# Side-chain replacements in a minibinder against a DUF4168 protein

The target was a DUF4168 domain-containing protein from Cyanophyceae.

Target sequence: MPTRLTLTLLLLLTCLHRPAWGQATPSDDRIQRYALIVLELEPIRQAHLEEARRLLGTVNTSGNLCGERNLPTPVQTVCSRYFEKSQRLVEQRGLTIQEFNIITTQAQQDPNLSKRIQEAMLRQRKGF

Starting binder sequence: QKTQKIFRRMLRLAALFAESVEKIAKIREEKEESGGLSDEEVEEKEKEIHAEMYAAFAAEDDE

Computed backbone of the complex, before any changes:
Amino acid sequence: MPTRLTLTLLLLLTCLHRPAWGQATPSDDRIQRYALIVLELEPIRQAHLEEARRLLGTVNTSGNLCGERNLPTPVQTVCSRYFEKSQRLVEQRGLTIQEFNIITTQAQQDPNLSKRIQEAMLRQRKGF
Amino acid sequence: QKTQKIFRRMLRLAALFAESVEKIAKIREEKEESGGLSDEEVEEKEKEIHAEMYAAFAAEDDE
């Protein structure tokens, strides 16, 4: 009897903690906001990447230039502005950066969610 | 602070999303303009782009 009650309580505790922790599939509204954000982030990224490349005097950079170490101070400044402007855009479109991070992580792990986001981006892209 | 460091990493993944969408958009535009691609050919190309995106996601996680 005590062993059954203990197992039942542990199962209930784990269920309560797991379903609430980072598992909520984003609503259609969140997917639409995220898709718009990702579309609008790209021209910001390209503009800052172009400026960083000009300061470095090279075009041979990866798309992850701002993630590299030992960047010259002028390039670090460009990257900081990129990060700040990107955060501002996310918040202006109605997500926190925590929500943005969660949705990005979920899409990385769930191809069906990733496809829903891509289709939303394709629809919104046409509206431009 | 930790959320912002994660955010910077997530911006890299978002860029991969945007690149994949641009490739898909060009394929769909090509189908509409030329009519030379079948629905099946478009679907196969999009599947390849999506798979390529996921391979790039895995590469970013190795950092």

All structures and binding effects described here were predicted by computer, not measured.

## Candidate 1: H50S

According to the structural model, H50S left binding essentially unaffected. In the binder's second helix, H50 had rested against target P111 and K115 and hydrogen-bonded to target S114. The small serine only grazed target Q118, and binder Y54 lost its hydrogen bond to the backbone of target D110. These interactions appeared dispensable, and the starting sequence remained the working design.

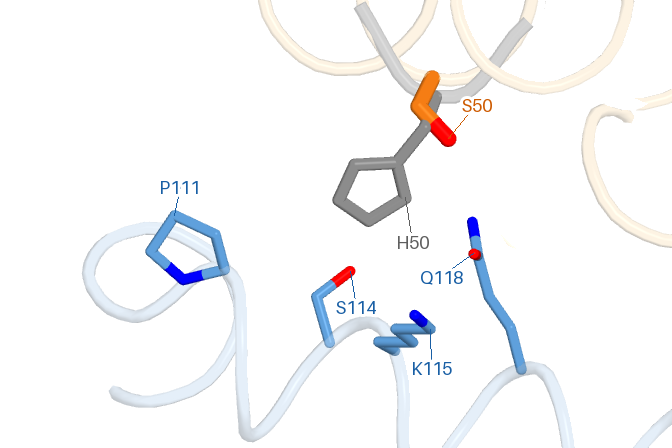
H50S near target P111, S114, K115 and Q118, with the old side chain in gray, the new one in orange and target residues in blue. The close-ups each come from a single predicted structure, whose polar contacts are dashed; a bond that most other predictions lack is treated as absent in the text.

## Candidate 2: I24F, F57N, E63F

The model suggested that I24F, F57N and E63F together lowered affinity. In the binder's first helix, F24 extended isoleucine's contact with target L122 to Q118 and E119. In the second, N57 gave up phenylalanine's contact with target Q108, while the terminal F63 found no lasting partner.

Binder A14, V21 and A25 also lost contact with target V38, Q118 and R125, respectively. The bulky F24 may have pushed the first helix away, but no single replacement could be blamed. None was kept.

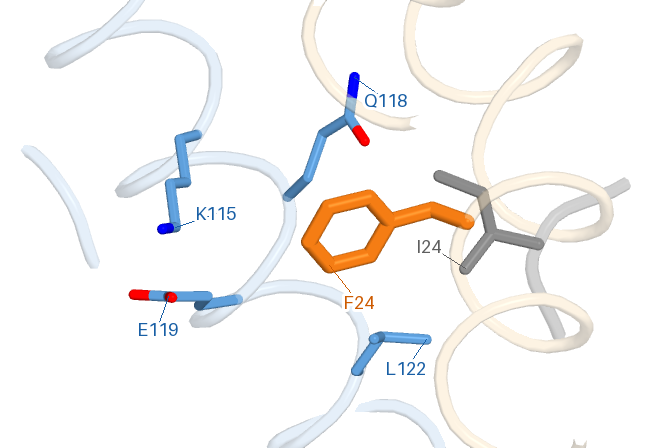
I24F with target K115, Q118, E119 and L122.

## Candidate 3: M10A

With M10A, the binder was predicted to be on par with the working design. Methionine in the first helix had lain against target F100, N101 and T104. Alanine still reached F100 and T104, and neighboring binder R9 gained a hydrogen bond to target Q108, possibly offsetting the lost bulk. The working design stayed unchanged.

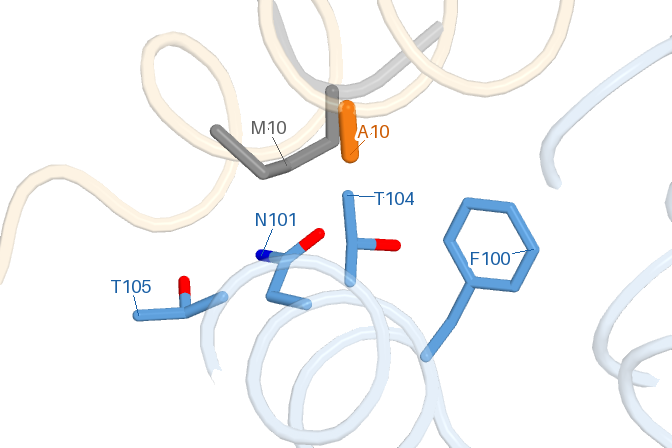
M10A with target F100, N101, T104 and T105.

## Candidate 4: A18I

After A18I, the binder was expected to bind much as before. Alanine in the first helix had touched target E42, and isoleucine additionally reached target V38, L39 and M121. However, binder E19 lost its salt bridge to target R45. The added hydrophobic contact may have been canceled by that loss, and A18 was retained.

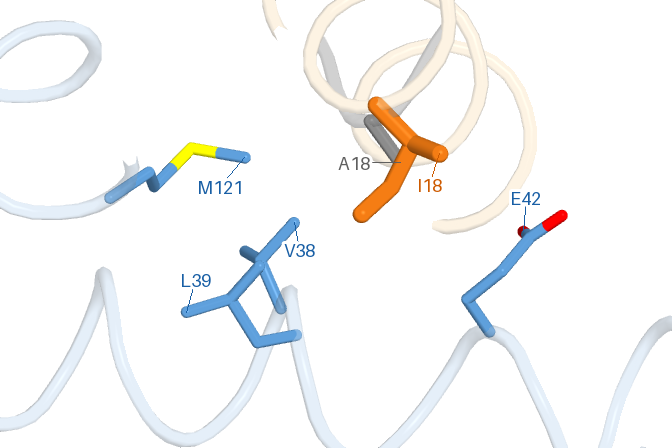
A18I with target V38, L39, E42 and M121.

## Candidate 5: Y54F

In silico, the Y54F variant's affinity was level with that of the working design. This second-helix tyrosine had hydrogen-bonded to the backbone of target A107 and D110 and leaned on target Q108, P111 and S114. Phenylalanine, lacking the hydroxyl, kept only the Q108 and P111 contacts. The hydrogen bonds seemed to add little, perhaps because polar groups must shed water to form them. The replacement was not adopted.

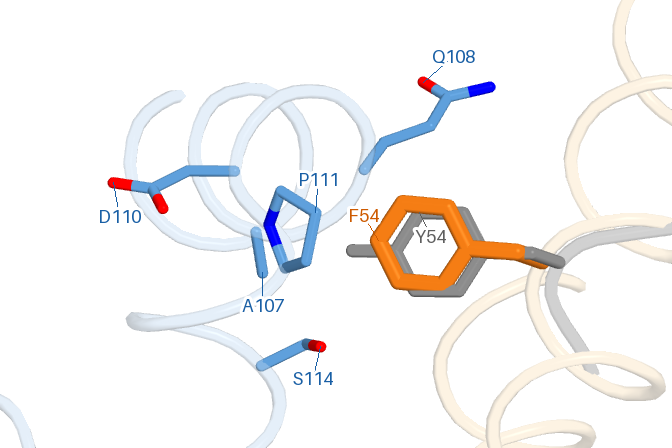
Y54F with target A107, Q108, D110, P111 and S114.

## Candidate 6: M53N

Set against the working design, M53N underperformed in the prediction. Both methionine and asparagine at this second-helix position only brushed target S114 and Q118, but the surroundings changed. Binder H50 lost its contact with target P111 and switched its hydrogen bond from target S114 to Q118. Binder Y54 lost its bond to the target A107 backbone, while binder F17 gained contact with target Y34.

Since similar losses had been tolerated before, the contacts did not fully explain the decline. Asparagine is polar and a poor helix former, so it may have unsettled the binder's own structure. M53 stayed.

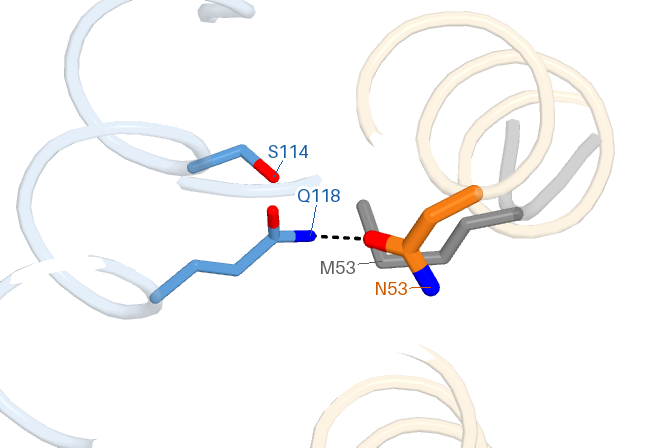
M53N with target S114 and Q118.

## Candidate 7: Y54M

According to the structural model, Y54M increased binding to the target. Methionine gave up tyrosine's backbone hydrogen bonds and its contacts with target Q108 and S114, keeping only target P111. Binder F17 gained contact with target Y34, although that had also happened with M53N.

The contacts offered no clear reason for the gain. Because phenylalanine had made no difference here, a flexible nonpolar chain may have suited the surface by target P111 better than either rigid ring. Y54M entered the working design.

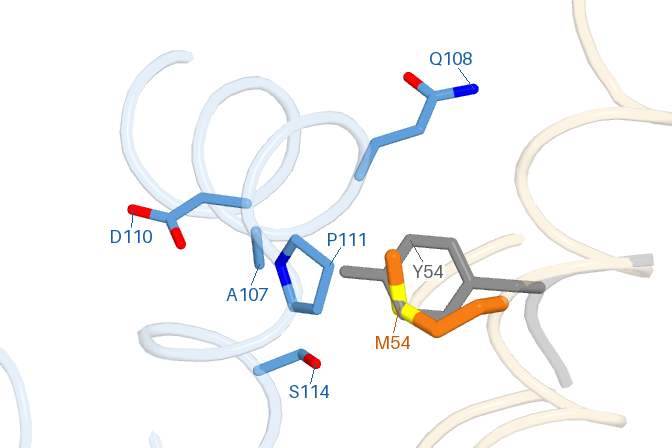
Y54M with target A107, Q108, D110, P111 and S114.

## Candidate 8: Q1S, F17I, F57M

The model suggested that Q1S, F17I and F57M together raised affinity. Neither residue at the binder's N-terminus engaged the target consistently. In the first helix, F17 had touched target Y34, A107, S114, I117, Q118 and M121, whereas isoleucine touched only M121. In the second, M57 preserved both the contact and the backbone hydrogen bond with target Q108. Binder L11 newly reached target F100.

Exchanging rings for aliphatic chains may have let the helices settle more comfortably, though the credit belonged to the set as a whole. All three replacements were carried forward.

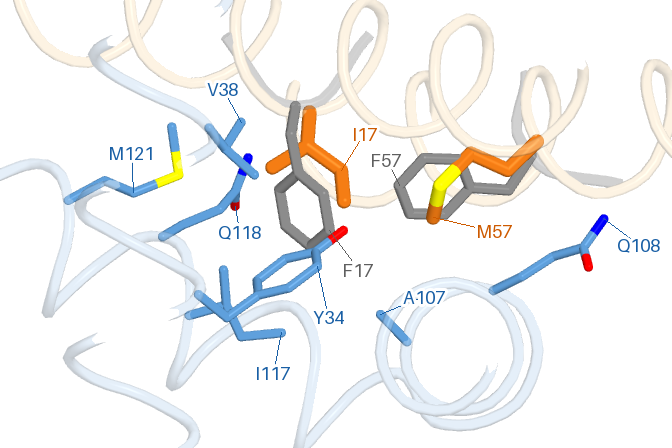
F17I and F57M with target Y34, V38, A107, Q108, I117, Q118 and M121.

## Candidate 9: T3E, Q4M, A58N

With T3E, Q4M and A58N, the binder was predicted to be about as good as the working design. Near the start of the first helix, E3 lost threonine's contact with target I97, kept target Q98 and the backbone hydrogen bond to target N101, and added another bond to N101. Binder M4 rested against target Q87 instead of hydrogen-bonding to it. Binder position 58 remained marginal to target Q108. These exchanges apparently balanced, and none was kept.

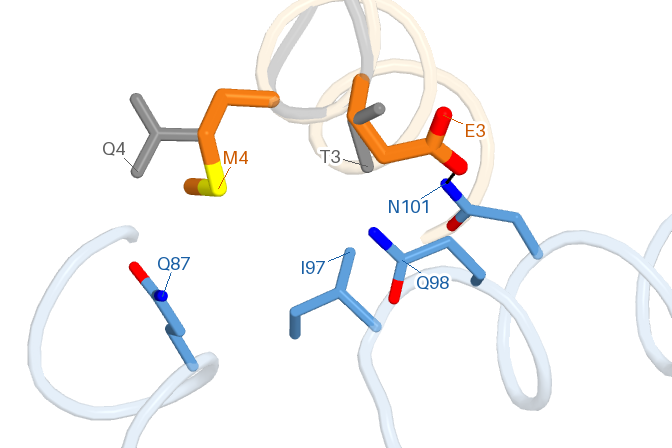
T3E and Q4M with target Q87, I97, Q98 and N101.

## Candidate 10: F7L, L11I, A15G

After F7L, L11I and A15G, all in the first helix, the binder was expected to bind more loosely. F7 had nestled among target S86, Q87, V90, I97 and F100, but leucine met only target F83. I11 kept target Y82, F83 and S86 while losing L41 and F100. G15 only skimmed target E42 and R45, where alanine had sat against R45. Binder T3 lost its hold on target I97 and N101, and binder Q4 its bond to target Q87.

Poorer filling of this largely hydrophobic patch was a plausible cause, as was glycine's tendency to weaken helices. The effects could not be separated, and the set was dropped.

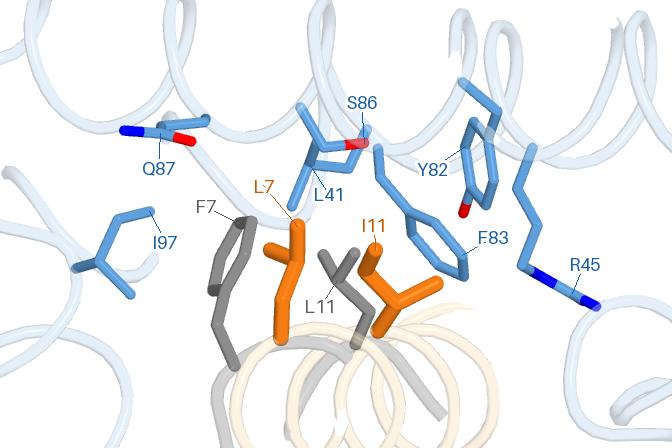
L11I and F7L with target L41, R45, Y82, F83, S86, Q87 and I97.

## Candidate 11: M10A, I17L, A58N

In silico, affinity with M10A, I17L and A58N was comparable to the working design's. Binder A10 still touched target F100, N101 and T104, L17 contacted target Y34 instead of M121, and N58 stayed peripheral. Binder R9 and M54 picked up target Q108, while binder L11 lost target F100. In this combination, either aliphatic isomer seemed acceptable at position 17. The working design was retained.

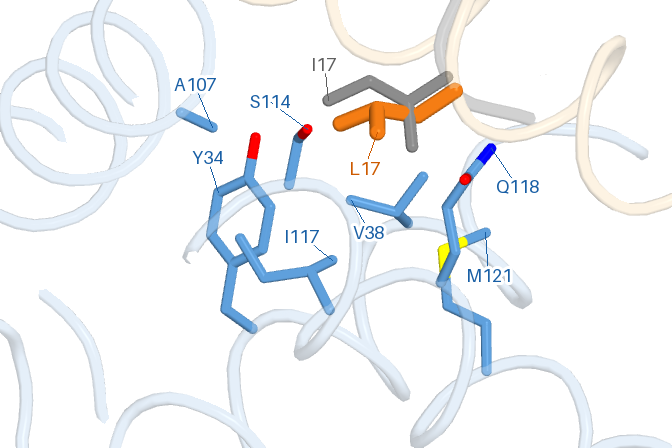
I17L with target Y34, V38, A107, S114, I117, Q118 and M121.

## Candidate 12: A14V

Compared with the working design, A14V came out about even in the prediction. Valine in the first helix kept alanine's contact with target V38 and added target F100, but binder M10 and L11 both lost F100. An unfavorable approach between binder E19 and target E42 also disappeared. The larger side chain seemed to redistribute contact rather than add to it, and A14 stayed.

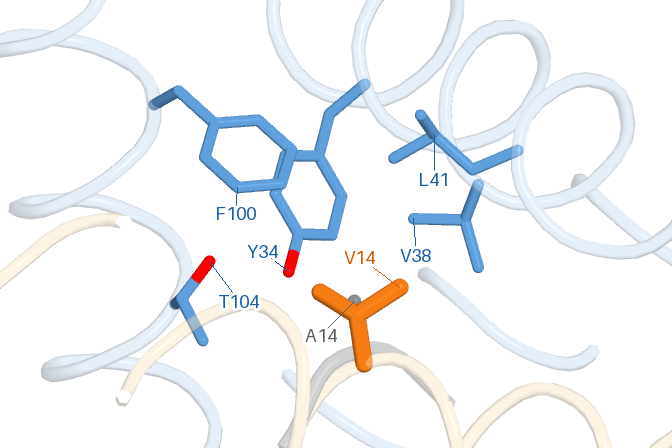
A14V with target Y34, V38, L41, F100 and T104.

## Candidate 13: T3E

According to the structural model, T3E alone made no appreciable difference to binding. Glutamate preserved threonine's contacts with target I97 and Q98 and the backbone hydrogen bond to target N101, and formed a further bond to N101. At the end of a helix, where water probably competes for polar groups, such a bond may be worth little. T3 was kept.

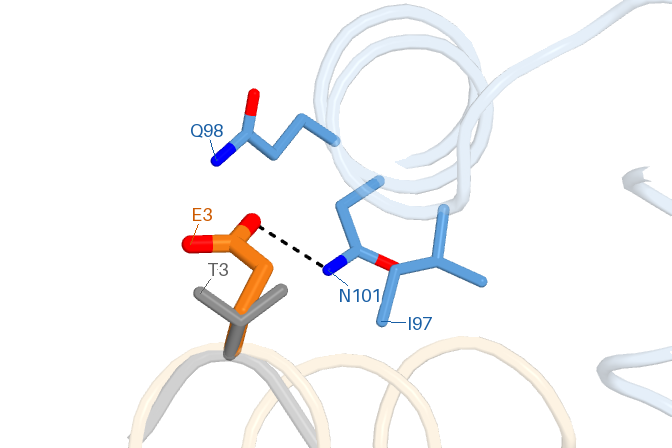
T3E with target I97, Q98 and N101.

## Candidate 14: I6K, M10A, D61E

The model suggested that I6K, M10A and D61E left affinity where it was. Binder K6 had only slight contact with target N101, against which isoleucine had rested, and A10 kept methionine's partners. In the second helix, E61 lost aspartate's hydrogen bond to target Q108. Binder R9 again bonded to Q108, perhaps compensating, while binder L11 lost target F100. The set was not adopted.

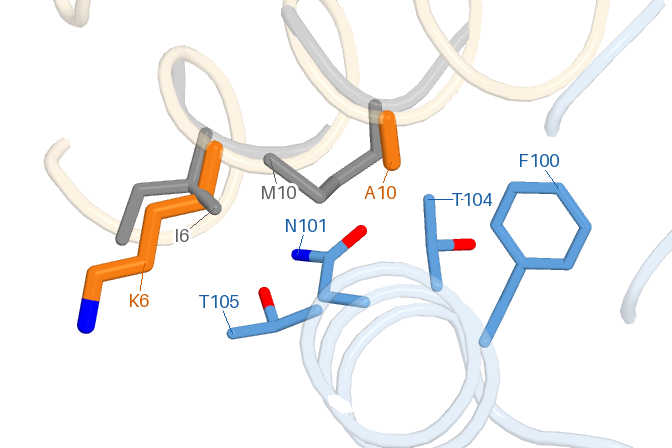
M10A and I6K with target F100, N101, T104 and T105.

## Candidate 15: E63D

With E63D, the binder was predicted to be no better or worse than the working design. Neither residue at the binder's C-terminus held any stable contact with the target. Shortening an acidic side chain there presumably changed little, and E63 remained.

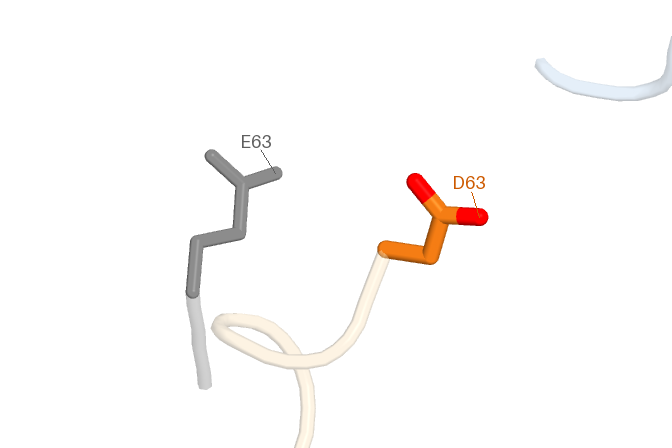
E63D, with the old binder laid onto the new pose and no target residue close enough to be drawn.

## Candidate 16: T3E, M10S, H50F

After T3E, M10S and H50F, the binder was expected to bind about as tightly as before. Binder E3 again traded target I97 for an extra hydrogen bond to target N101. S10 kept methionine's partners and also bonded to N101. F50 lay against target P111, S114 and K115 without histidine's hydrogen bonds.

Elsewhere, binder R9 bonded to target Q108 as binder D61 let go of it, binder L11 lost target F100, and binder E46 no longer sat near the like-charged target E119. Gains and losses apparently offset each other, and the working design stood.

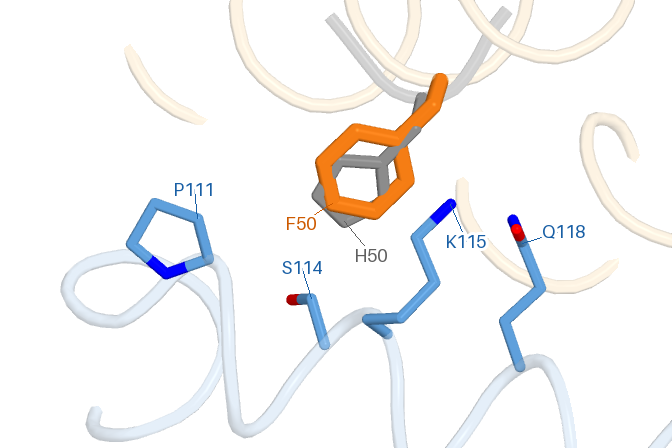
H50F with target P111, S114, K115 and Q118.

## Candidate 17: A58N

In silico, the A58N variant's affinity stayed close to that of the working design. Like alanine, asparagine in the second helix made only glancing contact with target Q108, although binder M54 now reached that residue. Position 58 seemed too peripheral for this change to matter, and A58 was retained.

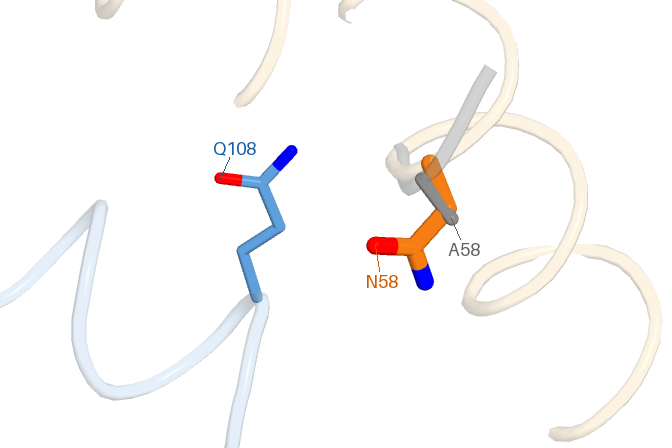
A58N with target Q108.

## Candidate 18: H50F

On its own, H50F matched the working design in the prediction. Phenylalanine lost histidine's hydrogen bonds to target S114 and the P111 backbone but lay against target P111, S114, K115 and Q118. Binder E46 was again no longer close to target E119. Together with H50S, this suggested that position 50 required neither a ring nor histidine's hydrogen bonds. H50 was kept.

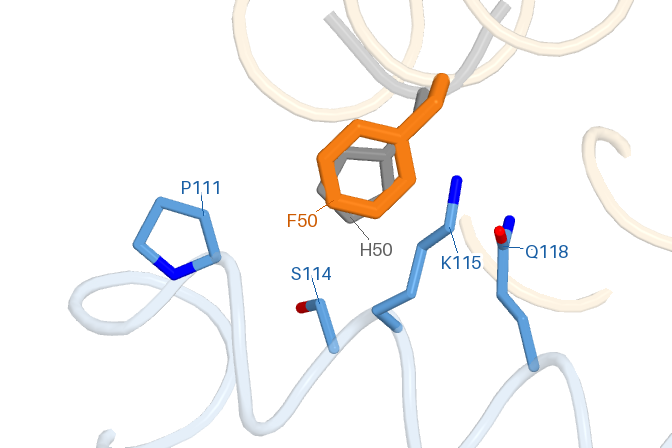
H50F with target P111, S114, K115 and Q118.

## The final design

The best design was candidate 8, which carried Q1S, F17I, Y54M and F57M. It was predicted to bind better than the starting sequence, and its interface was modeled with confidence.

Final binder sequence: SKTQKIFRRMLRLAALIAESVEKIAKIREEKEESGGLSDEEVEEKEKEIHAEMMAAMAAEDDE

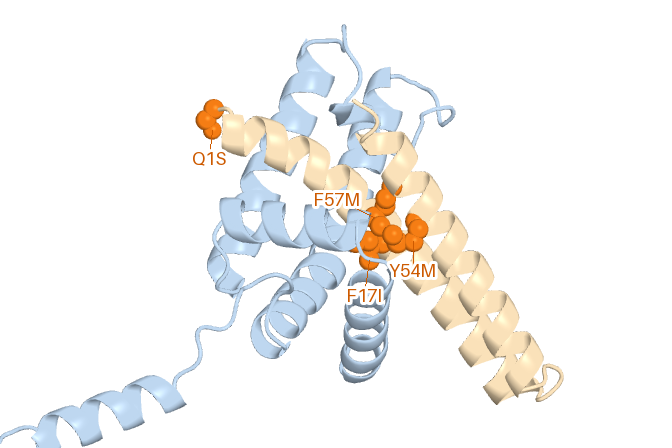
The whole final complex, with the target in pale blue, the binder in pale orange and the side chains that differ from the start as orange spheres.

## What the predictions favored for this target

The binder's first helix carried most of the modeled interface. The predictions favored keeping aromatic F7 against target V90, I97 and F100, leucine at 11 against target L41, Y82 and F83, and alanine at 15 beside target R45, although these were tested only together. Farther along, aliphatic I17, V21 and I24 covered target M121 and L122. Binder E19 formed a salt bridge with target R45, E22 and E29 with target R125, and R28 with target E119, but none of these charged residues was replaced.

In the second helix, the predictions favored methionine over an aromatic ring at 54, beside target P111, and over asparagine at 53. Methionine at 57, beside target Q108, was favored only as part of a set with Q1S and F17I. Binder positions 3, 10, 14, 18, 50, 58 and 63 tolerated individual replacements without a predicted gain.

The changes to avoid were M53N, the combination of F7L, L11I and A15G, and the combination of I24F, F57N and E63F. Extra hydrogen bonds or bulk did not in themselves improve predicted binding. Both gains came when aromatic rings gave way to aliphatic side chains while F7 and L11 stayed in place.